Client: How does a nanobody grip a site where positive charges sit beside tyrosines and an exposed strand of backbone? My target is protein SprT from Vibrio atlanticus.

Target sequence: MSYTPQQHRVNKKLGECLAIANQHFSREFPCPTVTYKLRGKAAGKAYLQLNEIKLNQVLFSENEDAFINEVVPHELAHLITHQVFGRVRPHGNEWKYVMEKVFNVPARTTHSLEITSVQGKTFEYRCDCTTYPLSIRRHNKVIRNQSTYRCQQCQQTLAFTGLQLS

Starting nanobody: EVQLVESGGGLVQPGGSLRLSCAASGFTISGYPMSWVRQAPGKGLEWIGRIEIGPIIEYNPSLESLVTISRDNSKNTLYLQMNSLRAEDTATYYCARGSLRNLNAPGIDGLDVWGQGTTVTVSS

Here is the predicted structure of the unmutated complex.
Amino acid sequence: MSYTPQQHRVNKKLGECLAIANQHFSREFPCPTVTYKLRGKAAGKAYLQLNEIKLNQVLFSENEDAFINEVVPHELAHLITHQVFGRVRPHGNEWKYVMEKVFNVPARTTHSLEITSVQGKTFEYRCDCTTYPLSIRRHNKVIRNQSTYRCQQCQQTLAFTGLQLS
Amino acid sequence: EVQLVESGGGLVQPGGSLRLSCAASGFTISGYPMSWVRQAPGKGLEWIGRIEIGPIIEYNPSLESLVTISRDNSKNTLYLQMNSLRAEDTATYYCARGSLRNLNAPGIDGLDVWGQGTTVTVSS
Repeated sequence: MSYTPQQHRVNKKLGECLAIANQHFSREFPCPTVTYKLRGKAAGKAYLQLNEIKLNQVLFSENEDAFINEVVPHELAHLITHQVFGRVRPHGNEWKYVMEKVFNVPARTTHSLEITSVQGKTFEYRCDCTTYPLSIRRHNKVIRNQSTYRCQQCQQTLAFTGLQLS
Repeated sequence: EVQLVESGGGLVQPGGSLRLSCAASGFTISGYPMSWVRQAPGKGLEWIGRIEIGPIIEYNPSLESLVTISRDNSKNTLYLQMNSLRAEDTATYYCARGSLRNLNAPGIDGLDVWGQGTTVTVSS
């Protein structure tokens, strides 16, 4: 079983996004099947009942970075949204939440093959059991003494490690 | 129908502890940010903290040492453990659900479903 270099990038990005979702929702989401047989003008499509993502190989070969940065998380977000929230509007508030707050990707309903993913700054915080990347907004709340954060698992207050991760 | 029902309030002596429960129906609690808010007699609303959809809990720093927020997803229930209670902690305590449209809203902003509240009285 052999993947092209482009397909390896998809698998890697998918794994990264799944790891983020698993941590965010404190559960393990099944790895979806990815196929490259979608036709027409659509870049990708999520098949909720099959846990499958179909990608358009022609558009992918022409727009590799946009597919990795935008299309893969877009379609995975549909699968995650279905598994967390159930039957909801496809591009409603739930999907937008997953895109923007979980994957940190702009929630656009049409693909833009030139949209650069703008990652906000994140800062490393730790408790006794693990580390968490906090957004700049949450980090600023801590610095300004407007909020404190605890790990749900160990209940320890999160402490800034001094490291900016992005 | 979406509902939140608080319970566990009552009279407690200063220095005592109390655990409040918030039973949710009509939605899955783990899919939404959930908050505790209190209102002392004659005062405004004071946000206590928010358990996020993800793995972290946000607290009002002035109250963090007094409280622990947790949830039990199998019971669809949110909890507020309060310790070392003082007379100024006398209030009606509410649980509330965060709107997915306003996830960055501070404190009590962006809460779209509220319970009826449960009253805690701290008195000797």

Consultant: It has to satisfy charge, shape and hydrogen bonding together. Numbering each chain sequentially, without an antibody scheme, CDR2 residues Pro55, Ile57 and Tyr59 pair backbones with target Gln152, Arg150 and Thr148. Binder Glu52 and Glu58 form salt bridges with target Arg138 and Lys141. All structures and outcomes here come from computation, not measurement. Each design builds on the best so far, the working design, and its mutations are dropped unless it does better.

Client: What happens with I57Y, E58I and N104I?

Consultant: The modelled interaction gets far weaker, with no reliable binding pose. Isoleucine cannot reproduce Glu58's bonds to target Lys141 and Ser147, or CDR3 Asn104's hydrogen bond to target Arg137. Tyrosine also adds bulk where Ile57 meets target Gln152. Any of these could contribute.

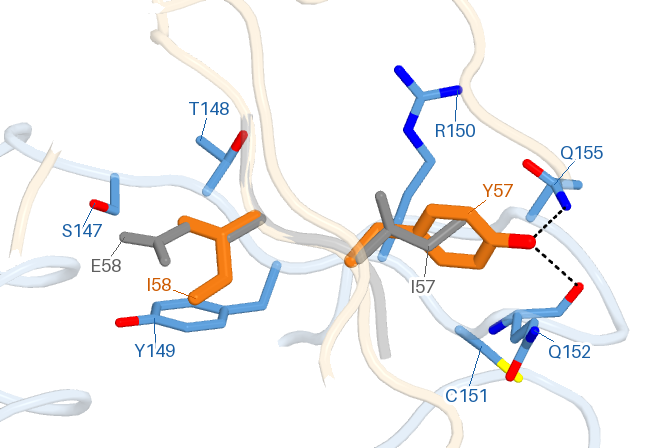
I57Y and E58I near target Ser147, Arg150 and Gln152, with old side chains gray, new ones orange and target residues blue. In every panel, a dashed line is a polar contact in that particular model; the text goes by what most predictions agree on, which may be fewer bonds.

Client: And I53M, I56S and L100I?

Consultant: This scores far below the start, again without a dependable pose. Binder Ile53 and Leu100 have no lasting contacts to lose, but Ile56 rests against target Tyr132, Arg138 and Tyr149. Small, polar serine probably covers that patch poorly.

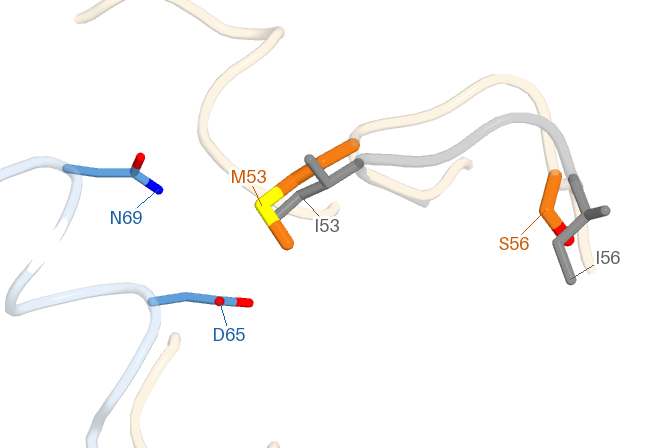
I56S and I53M, with target Asp65 and Asn69.

Client: What about G54H, I57L and R101S?

Consultant: They come out behind in the prediction. His54 gains a hydrogen bond to target Arg138, Leu57 preserves the backbone pairing, and Ser101 in CDR3 only grazes the target. However, the binder shifts, and its Val67 loses a backbone hydrogen bond to target Arg150.

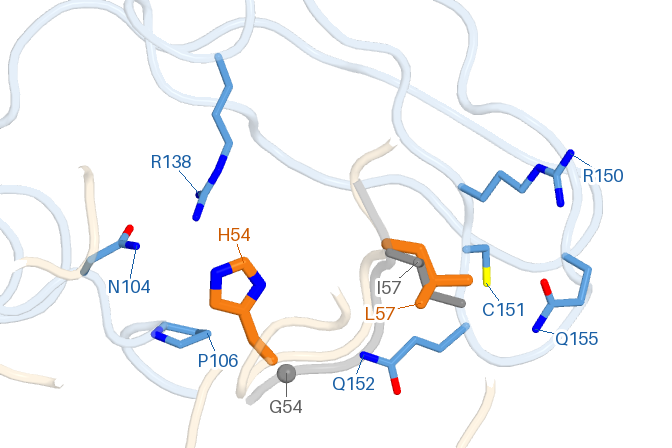
I57L and G54H, with target Pro106, Arg138, Arg150 and Gln152.

Client: How do I56M, R101A and N104G fare?

Consultant: The combination is predicted to be damaging. Met56 reaches target Leu134 and Leu158 but gives up Arg138 and the bond to Gln152. Gly104 trades a hydrogen bond with target Arg137 for a backbone bond to Lys141, while Ala101 makes little contact.

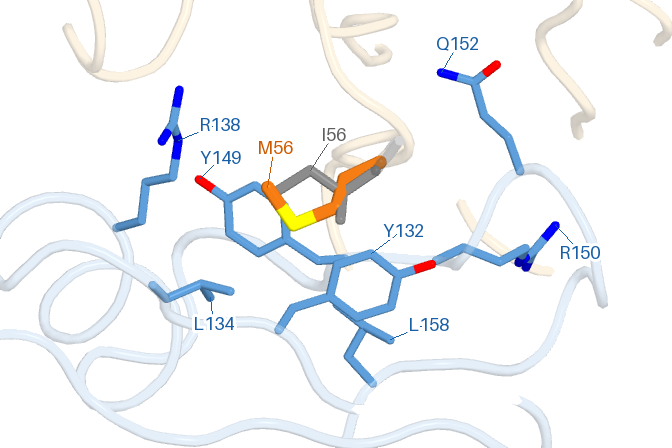
I56M among target Tyr132, Leu134, Tyr149 and Leu158.

Client: Suppose R101A comes with N104D and A105S?

Consultant: That scores level with the start. Asp104 forms salt bridges with target Lys101 and Arg137, while Ala101 and Ser105 merely brush the surface. Binder residues 51, 52 and 54 lose contacts with target Gln152, perhaps cancelling the benefit.

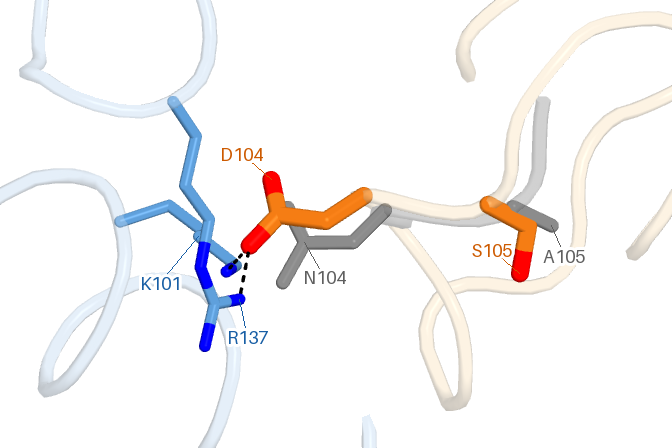
N104D and A105S, with target Lys101 and Arg137.

Client: What of I53Q, P55I and N104M?

Consultant: They are predicted to be tolerated, without gain. Ile55 keeps proline's contacts with target Tyr132 and Gln152, and Gln53 finds the backbone of target Glu62. Met104 lies against target Arg137 without the hydrogen bond, and the shifted binder loses other Gln152 contacts.

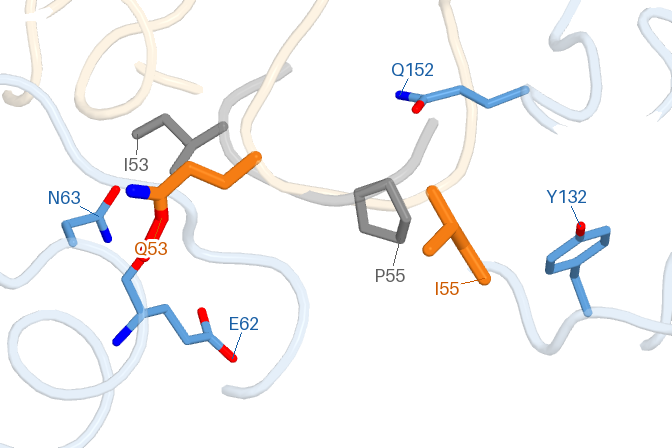
P55I and I53Q, with target Glu62, Asn63, Tyr132 and Gln152.

Client: And I53L, I56M and R101A?

Consultant: The modelled interaction stays about the same. Leu53 picks up target Tyr97, Ala101 remains peripheral, and Met56 this time retains target Arg138 and Gln152, though not Tyr132. Methionine can apparently fit, so the earlier setback with it may involve N104G.

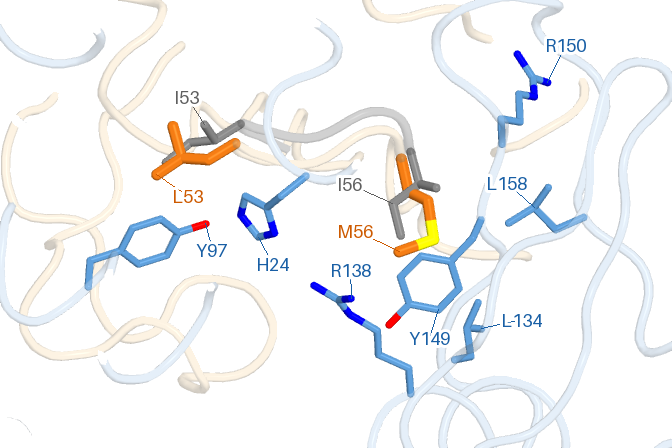
I56M and I53L, with target Tyr97, Leu134, Arg138 and Tyr149.

Client: What do G31A, I57T and G98Q do?

Consultant: They make the nanobody less likely to bind, by the model. Thr57 adds a hydrogen bond to target Arg150's backbone but loses isoleucine's packing against Gln152, which also parts from binder residues 51, 52 and 54. Binder Arg50 approaches target Lys101, a possible repulsion. Ala31 in CDR1 and Gln98 in CDR3 make little or no contact.

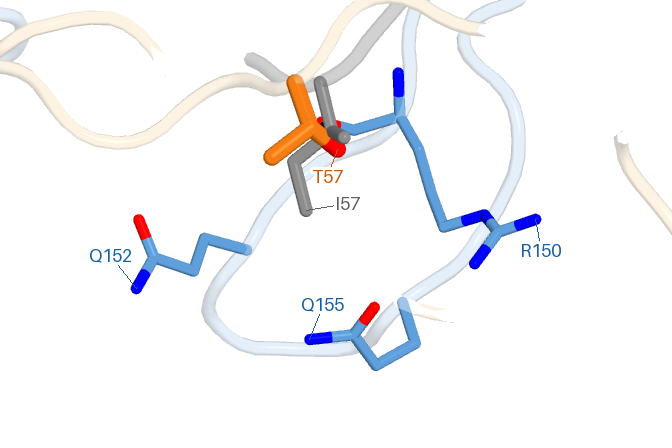
I57T beside target Arg150, Gln152 and Gln155.

Client: How about I56L, I57T and L103P?

Consultant: The modelled interaction gets far stronger, and all three mutations enter the working design. Leu56 keeps target Tyr132 and Tyr149 and exchanges Arg138 for Leu158, plausibly a better hydrophobic fit. Thr57 maintains the backbone pairing, and in the shifted pose binder Tyr59 gains a hydrogen bond to target Arg150. Pro103, like the leucine it replaces, has no stable contact, though it might stiffen CDR3. No single mutation can take the credit.

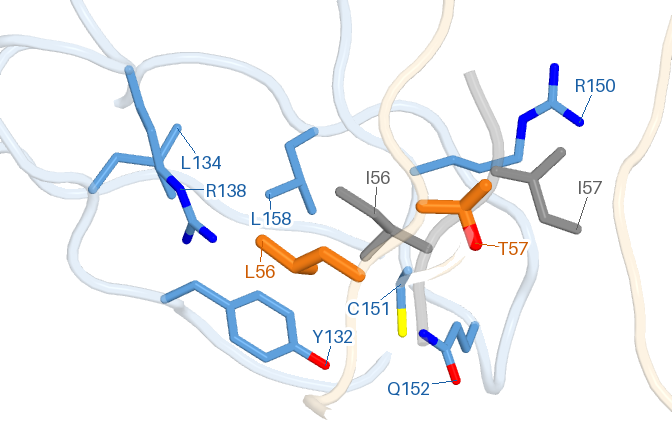
I56L and I57T, with target Tyr132, Arg150, Gln152 and Leu158.

Client: What follows from P55L, L100S and A105V?

Consultant: The prediction is roughly a tie with the working design. Leu55 preserves the contacts with target Tyr132 and Gln152, again suggesting that proline is dispensable. Ser100 gains a hydrogen bond to target Asp65, and Val105 loses alanine's faint touch on target Arg137.

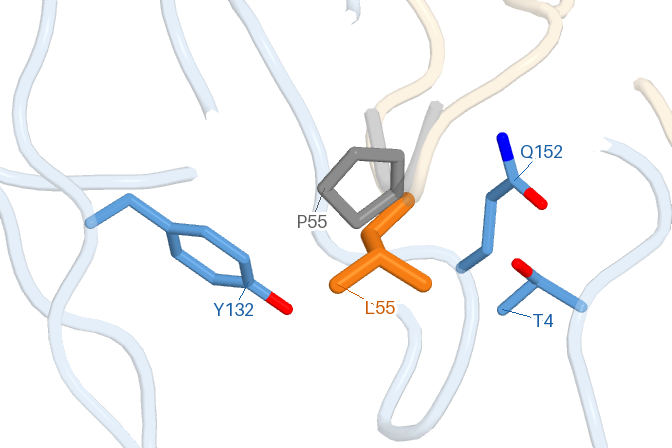
P55L, with target Thr4, Tyr132 and Gln152.

Client: And Y32L, E52H and A105E?

Consultant: These are predicted to be severely damaging, leaving no trustworthy pose. Mostly neutral histidine is a poor substitute in Glu52's salt bridge with target Arg138. That is the likeliest cause, since binder Tyr32 and Ala105 have little contact to lose, although changing them could disturb the loops.

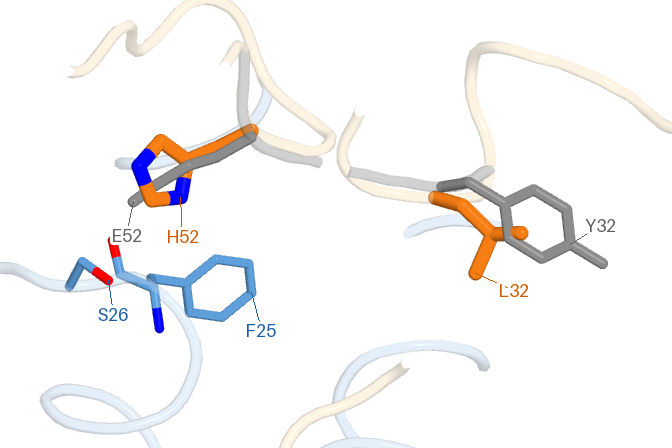
E52H and Y32L, with target Phe25 and Ser26.

Client: What about E52D, N104D and P106N?

Consultant: This set comes out ahead in the prediction and is carried forward. The shorter Asp52 keeps the salt bridge with target Arg138 while losing the bond to Gln152. Where Asn104 only skims the surface, Asp104 also pairs with Arg138, and its backbone bonds to target Arg137 and Lys141. Asn106 stays marginal. Extra negative charge plausibly suits this basic helix, although the earlier design containing N104D shows no net gain.

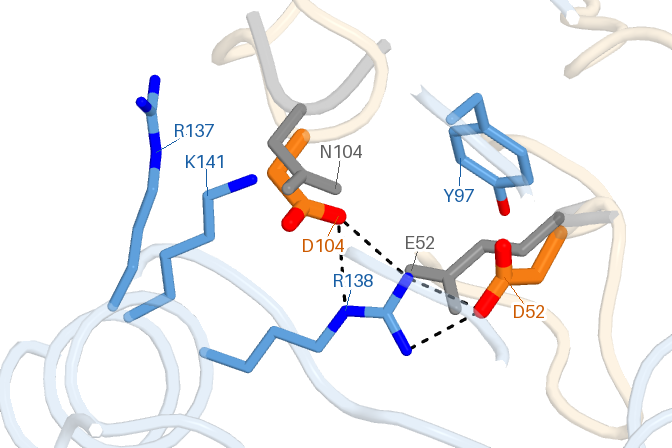
N104D and E52D, with target Arg137, Arg138 and Lys141.

Client: How do Y32E, A105S and I108L compare?

Consultant: They score slightly above the working design and join it. Glu32 loses tyrosine's contact with target Phe85, Ser105 keeps alanine's backbone bond to target Lys141, and binder position 108 remains unengaged. The pose moves, letting Thr57 hydrogen-bond to target Gln152, but the contacts do not clearly explain this small gain.

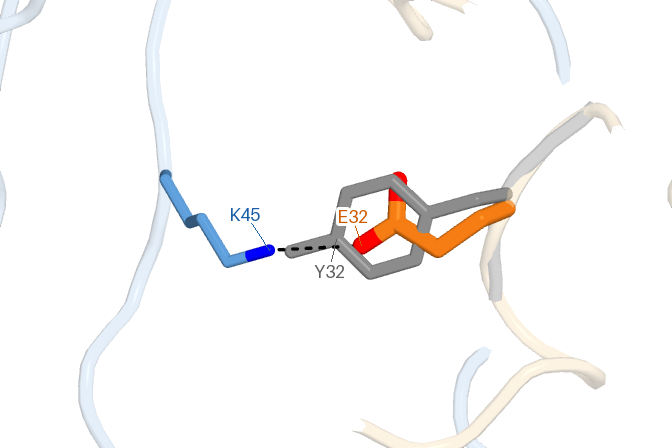
Y32E, with target Lys45.

Client: And S30F, P103I and D104G?

Consultant: Binding becomes less likely, by the model. Gly104 offers a backbone bond to target Arg137 but cannot keep aspartate's salt bridge with Arg138. That loss may outweigh CDR1 Phe30's new packing against target Asn93 and Glu94. Ile103 hardly reaches the target.

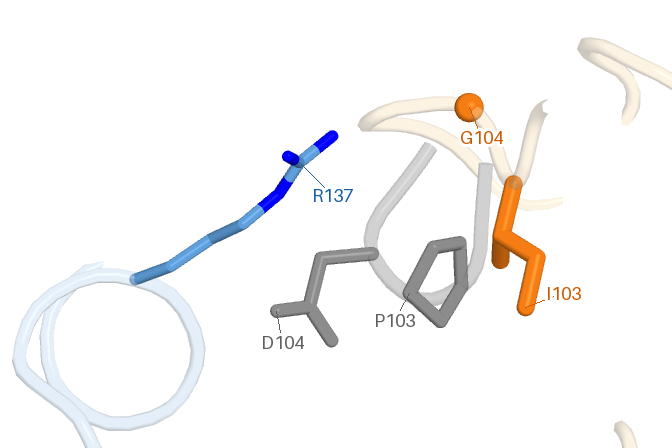
D104G and P103I, with target Arg137.

Client: What happens with Y59Q, P103L and D109Y?

Consultant: The modelled interaction gets weaker. Gln59 keeps the backbone pairing and adds bonds to target Thr148, but loses tyrosine's hydrogen bond to Arg150. Binder Thr68 also releases that arginine, so a looser hold on it may be responsible. Leu103 gains a backbone bond to target Lys141, while Tyr109 finds no lasting partner.

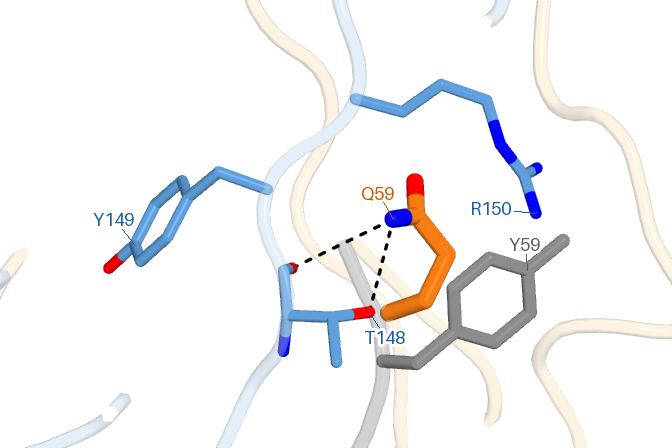
Y59Q beside target Thr148, Tyr149 and Arg150.

Client: Which design is best overall?

Consultant: The one carrying Y32E, E52D, I56L, I57T, L103P, N104D, A105S, P106N and I108L. It comes out far ahead of the start in the prediction, with a confidently modelled interface.

Final sequence: EVQLVESGGGLVQPGGSLRLSCAASGFTISGEPMSWVRQAPGKGLEWIGRIDIGPLTEYNPSLESLVTISRDNSKNTLYLQMNSLRAEDTATYYCARGSLRNPDSNGLDGLDVWGQGTTVTVSS

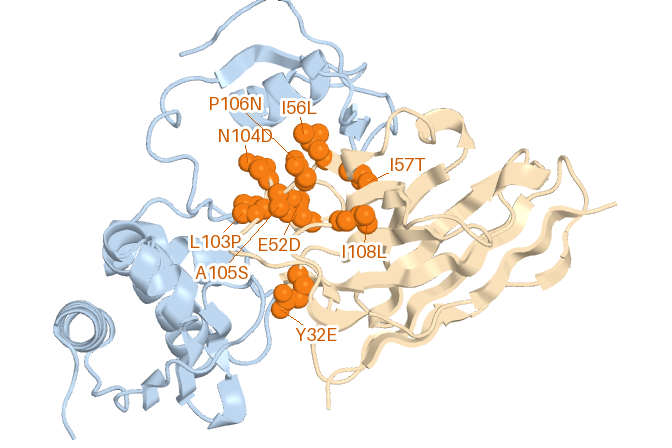
The whole final complex, with the target pale blue, the binder pale orange and side chains that differ from the start as orange spheres.

Client: So what does this target want from a binder?

Consultant: The predictions favor a CDR2 whose positions 55, 57 and 59 pair with the target's strand from Thr148 to Gln152, supported by framework Pro61, Glu64, Val67 and Thr68. Position 55 accepts proline, isoleucine or leucine. Position 56 suits a hydrophobic side chain against target Tyr132 and Tyr149, with leucine alongside Thr57 in the best designs, and Tyr59 helps hold target Arg150. Acidic residues at binder positions 52, 58 and 104 complement target Arg138 and Lys141.

The predictions disfavor designs that remove the acid at 52 or 58, or place serine at 56, glutamine at 59 or glycine at 104. New contacts outside this site bring no dependable benefit. Because the mutations come in groups, each of these preferences remains an inference.